Interviewer: A tyrosine, flanked by leucines and arginines, marks this helical site on a DUF86 domain-containing protein from an Acidobacteriota bacterium.

The target sequence is MMVDTRIFAKRLGALEDYLQRLRSLGEASEADYLADPTIHDLAARYLHLAMEATIDIANHWISDARLRTPDTYRDSFTSLEEAGELEPDLARRLREWAGFRNVLVHDYLTIDHEIAYRAIRDDLDVLDAFRLWALGKLDPDEA

The starting minibinder, with three helices, is MSEEEREILRLFREFLREDYERLKAAGESEEILEAFLRPMEDTDRQLREGVPKVKNFELLRRFLESQ

What kind of evidence describes the pair?

Designer: Every structure and binding effect here is predicted, and none is measured. Each trial makes one or more replacements in the binder and is compared with the running best, initially the starting design.

Interviewer: What does L16M do in the first helix?

Designer: Binder L16 only grazes target L42. Computed binding stays about level, and the replacement is not kept. Methionine finds no lasting contact, so this position seems peripheral.

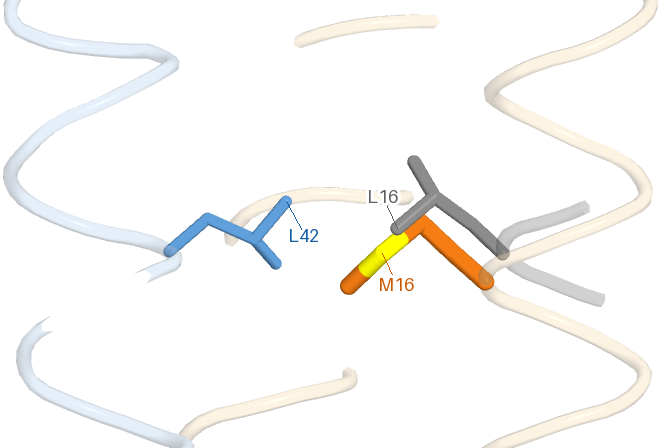
L16M is shown near target L42, with the old side chain gray, the new one orange and the target residue blue. Throughout, dashed lines are the polar contacts of just the one model drawn; the text goes by what most predictions agree on, which may be fewer bonds.

Interviewer: How about L23R together with Q67F?

Designer: L23, in the first helix, rests against target L49, and the terminal Q67 against target R21. Computed binding goes down sharply. No reliable bound arrangement emerges, so there are no new contacts to read. A charge beside a leucine may be costly, but either replacement could be responsible.

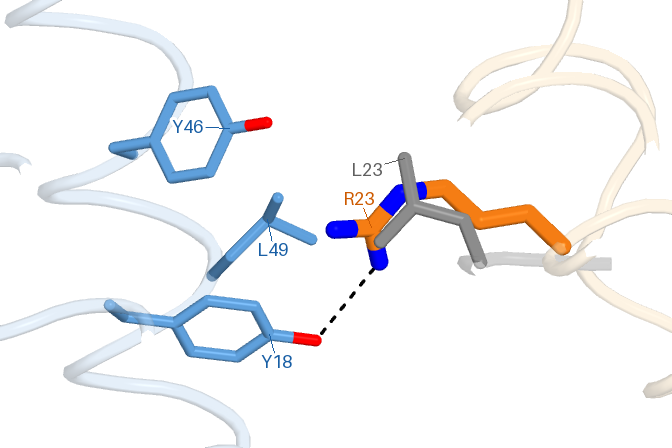
L23R is shown with target Y18, Y46 and L49.

Interviewer: What happens with F63Y in the third helix?

Designer: F63 nestles among target R21, S24, L25 and L42. Tyrosine is computed to be unfavorable. The ring loses target R21, and binder S66 loses its hydrogen bond to target S24, although binder E28 gains contact with target L49. The added hydroxyl probably fits this snug patch poorly.

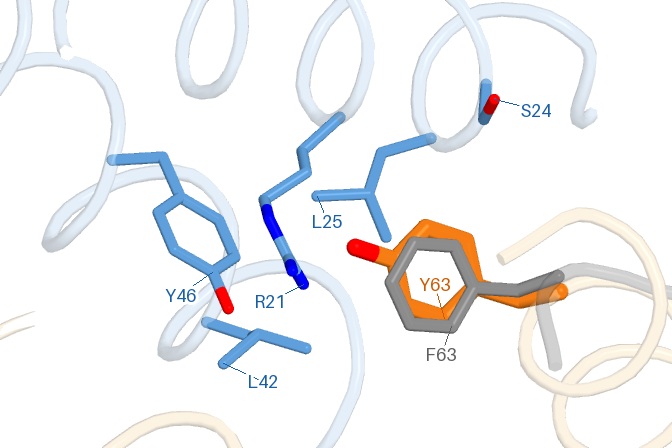
F63Y appears among target R21, S24, L25, L42 and Y46.

Interviewer: And A35R, in the second helix?

Designer: A35 hydrogen-bonds through its backbone to target R45. Computed binding is essentially unchanged, so alanine stays. Arginine keeps that bond, adds one to target H48 and leans on target Y108. The cost of ordering a long, charged side chain may cancel those gains.

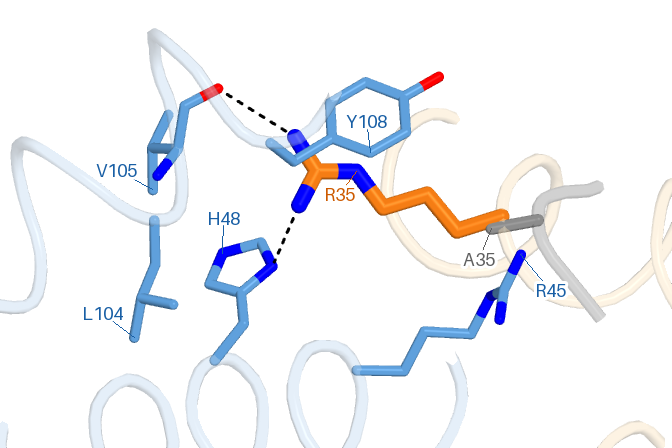
A35R is drawn with target R45, H48, L104, V105 and Y108.

Interviewer: What does I32M do, a turn away?

Designer: I32 lies against target L49. Computed binding goes up, and this becomes the running best. Methionine touches both target H48 and L49, while binder E28 also settles against that leucine. A longer, unbranched side chain probably follows this surface more closely.

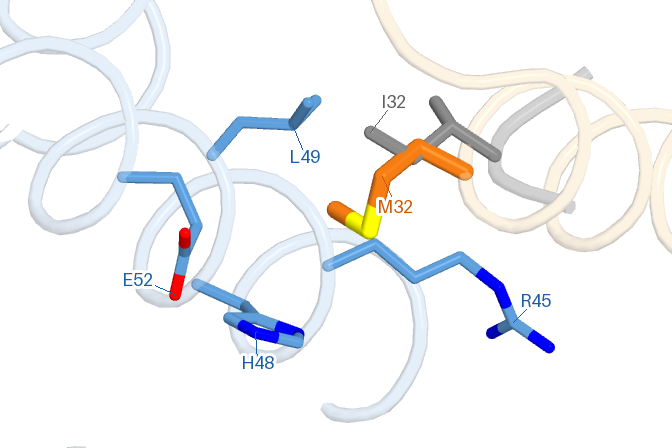
I32M is shown with target R45, H48, L49 and E52.

Interviewer: What about F12W with M32F?

Designer: F12, in the first helix, covers target T38 and L42, while M32 spans target H48 and L49. The modelled interface deteriorates severely, and the binder can no longer be placed with confidence. Bulkier rings may crowd either patch, though the trial cannot separate them.

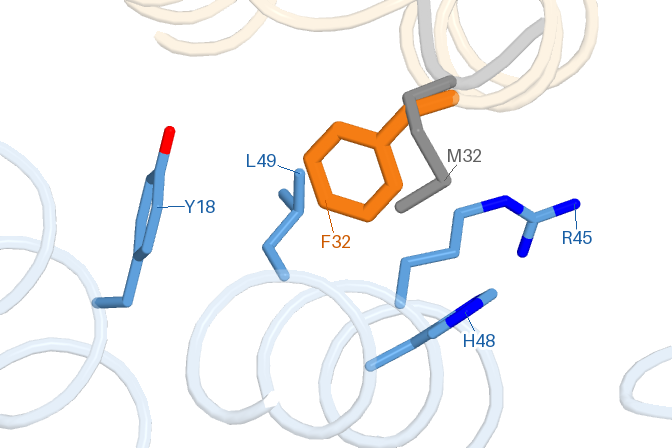
M32F is laid onto the earlier design's pose beside target Y18, R45, H48 and L49.

Interviewer: How does F36Y fare in the second helix?

Designer: In the running best, F36 contacts target R45, Y46 and L49. Computed binding goes down. Of those partners, tyrosine retains only R45, and a new backbone hydrogen bond from binder A26 to target R11 does not compensate. The polar hydroxyl likely displaces the ring from a greasy surface.

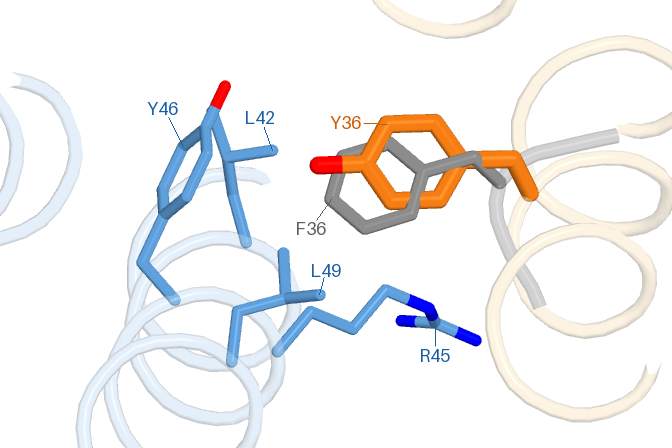
F36Y appears with target L42, R45, Y46 and L49.

Interviewer: What comes of pairing E28F with P39D?

Designer: The loop residue E28 hydrogen-bonds to target Y18 and touches both it and target L49. P39, in the second helix, just brushes target R45. The pair is computed to be strongly unfavorable. Yet F28 reaches target A14, Y18, L49, E52 and A53, and D39 forms a salt bridge with target R45. These contacts do not explain the drop, though losing glutamate's hydrogen bond may contribute.

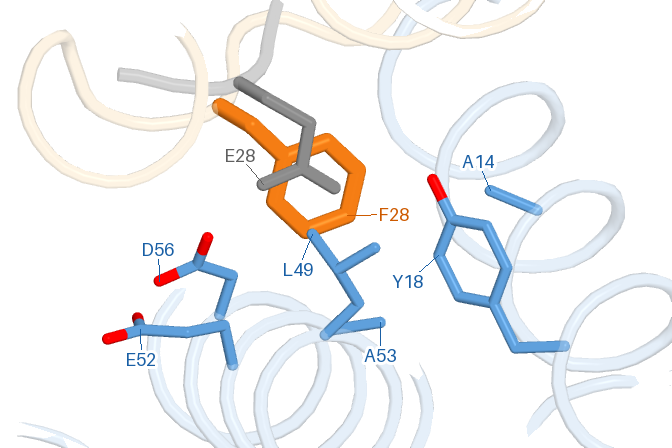
E28F is drawn with target A14, Y18, L49, E52, A53 and D56.

Interviewer: Suppose A35R comes with Q67N?

Designer: Here A35 touches and hydrogen-bonds to target R45, and Q67 does likewise with target R21. The modelled interface deteriorates. R35 adds hydrogen bonds to target H48 and the backbone of target L104 and V105. N67 still touches target R21 but bonds to target S24 instead, while binder S66 loses its bond to that serine. Since A35R alone is neutral in the starting design, the shorter asparagine is the likelier cause, though the backgrounds differ.

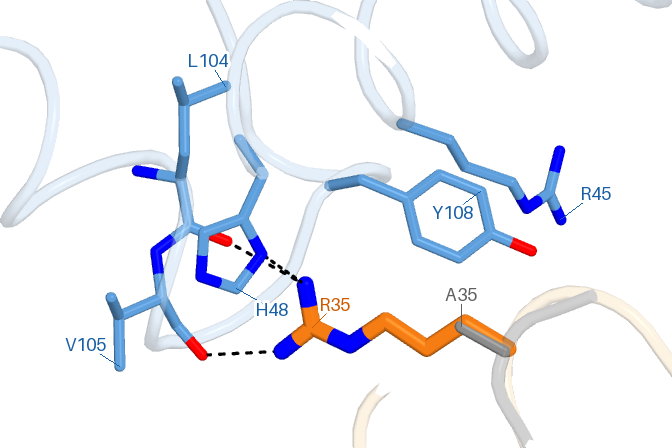
A35R appears beside target R45, H48, L104, V105 and Y108.

Interviewer: What does D19K do in the first helix?

Designer: D19 forms a salt bridge with target R21 and a hydrogen bond with the central tyrosine, target Y46. Computed binding goes down steeply. Lysine abandons both for target Y18, which loses its contact with binder L23 and its hydrogen bond to binder E28. Despite new contacts along the third helix, reversing the charge beside an arginine probably disrupts this polar network.

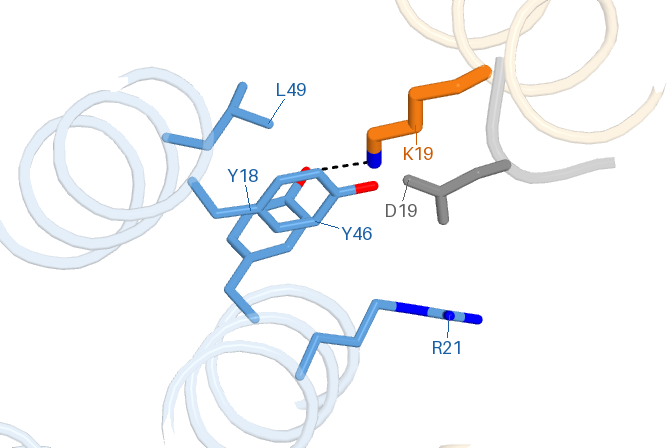
D19K is shown with target Y18, R21, Y46 and L49.

Interviewer: And M32I with F36I?

Designer: M32 meets target H48 and L49, and F36 meets target R45, Y46 and L49. The combination is computed to be very unfavorable. I32 keeps both partners, but I36 holds only target R45. Undoing the earlier gain presumably costs something, and a smaller, branched residue at 36 may add to it by leaving hydrophobic surface uncovered.

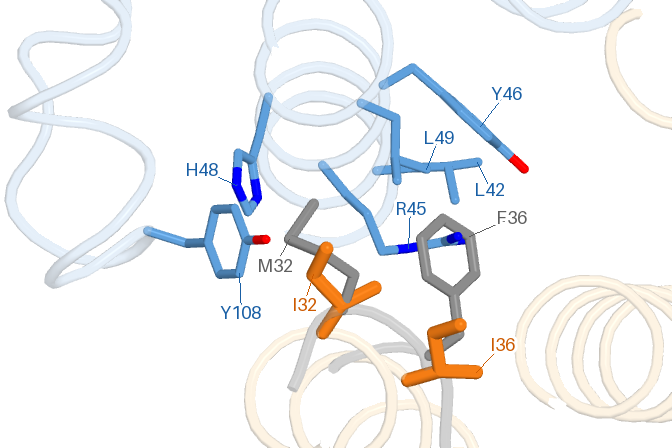
F36I and M32I are drawn with target L42, R45, Y46, H48, L49 and Y108.

Interviewer: What about M32T alone?

Designer: This again replaces the methionine lying across target H48 and L49. Computed binding goes down. Threonine scarcely reaches that leucine, and binder F36 loses contact with target Y46. It seems too short and polar for this spot.

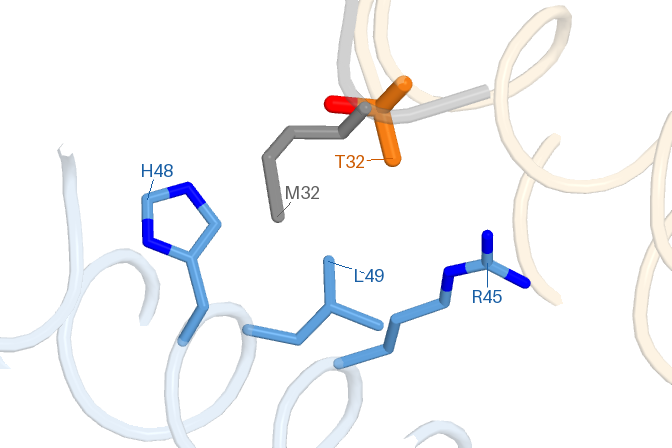
M32T appears with target R45, H48 and L49.

Interviewer: How does E34R fare in the second helix?

Designer: E34 has no stable partner on the target. Computed binding holds steady, and glutamate stays. Arginine finds no partner either, which suggests that charge matters little this far from the interface.

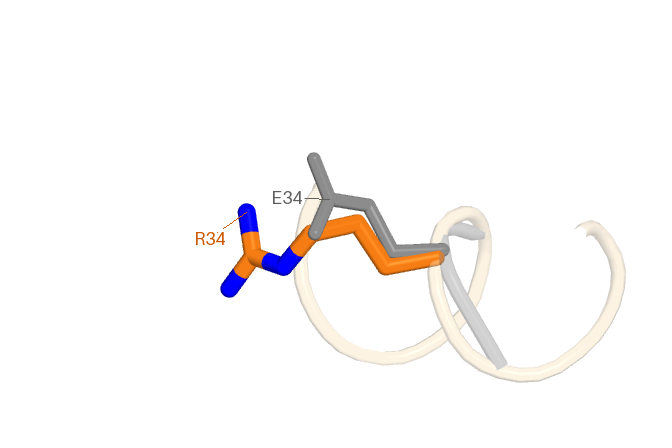
E34R is shown with no target residue close enough to draw.

Interviewer: What happens with D19E and P39M together?

Designer: D19 links target R21 and Y46, while P39 skims target R45. The modelled interface improves, and both replacements join the running best. E19 preserves the salt bridge and hydrogen bond, and M39 rests on target L42. Binder M32 gains target R45, although binder F36 leaves target L49 and binder R38 approaches the like-charged target R45. Glutamate's reach, methionine's packing or removing a helical proline could each help, but none is isolated.

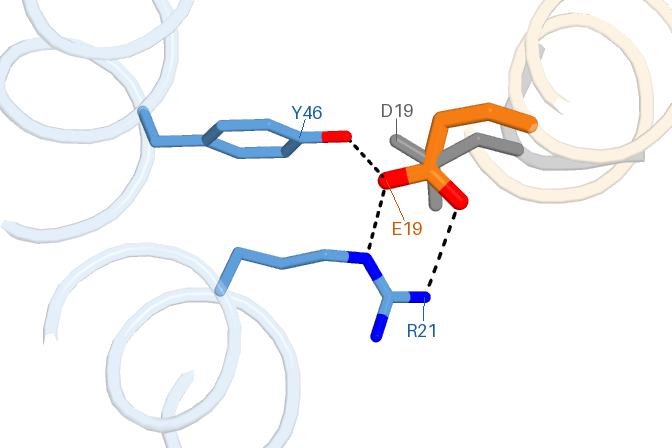
D19E is drawn with target R21 and Y46.

Interviewer: What about F15W with R22S, both in the first helix?

Designer: F15 now touches target R21, and binder R22 puts a positive charge near that same arginine. Computed binding barely moves, so neither is kept. W15 contacts target L42 and Y46, and S22 has no lasting partner. Binder V54 and F63 lose target T38 and L42 respectively, perhaps offsetting any relief from repulsion.

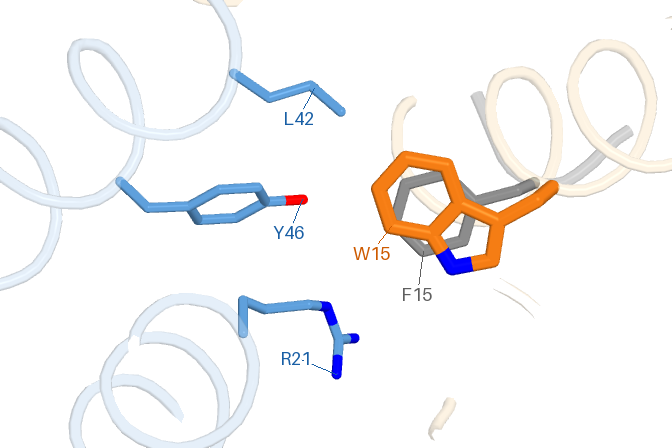
F15W appears with target R21, L42 and Y46.

Interviewer: And A35L?

Designer: A35 sits against target R45. The modelled interface is about as good as before, and alanine remains. Leucine adds contact with target Y108, and binder R38 no longer crowds target R45, but binder V54 loses target T38. As with arginine, extra contact at this edge appears to offer little.

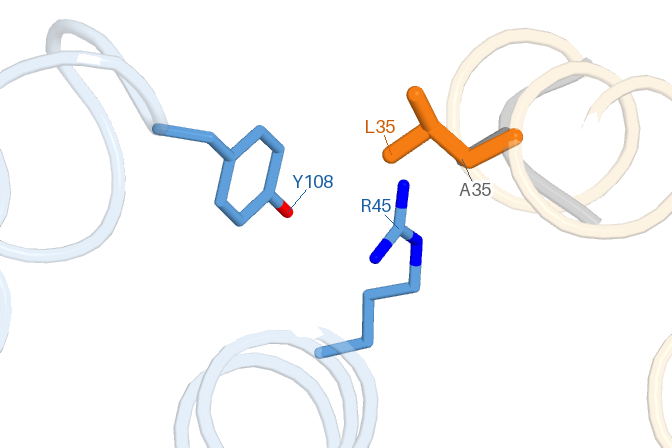
A35L is shown with target R45 and Y108.

Interviewer: Which design comes out best overall?

Designer: The one carrying I32M, D19E and P39M, with computed binding far above the start and a confidently predicted interface.

Its sequence is MSEEEREILRLFREFLREEYERLKAAGESEEMLEAFLRMMEDTDRQLREGVPKVKNFELLRRFLESQ

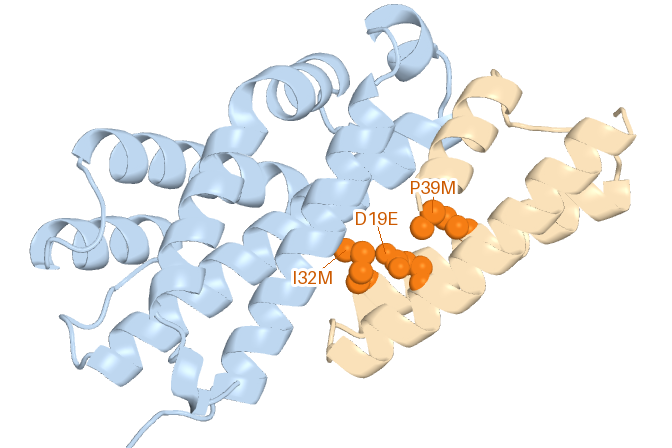
The whole final complex shows the target in pale blue, the binder in pale orange and the side chains changed by D19E, I32M and P39M as orange spheres.

Interviewer: So what does this target want from a binder?

Designer: The predictions favor an acidic residue at binder position 19, pairing with target R21 and Y46, surrounded by well-fitted hydrophobic side chains. They prefer methionine to isoleucine or threonine at 32, over target H48 and L49, and phenylalanine to tyrosine at 36 and 63. Glutamate at 19 and methionine at 39, against target L42, are favored as a pair. Binder F12, L23, E28 and Q67 look worth keeping, though that evidence comes from combined replacements.

The predictions argue against lysine at 19, hydroxyls on the rings at 36 and 63, and a short polar residue at 32. Replacements at 16, 34 and 35 alone make little difference, and added contacts do not by themselves mean stronger predicted binding.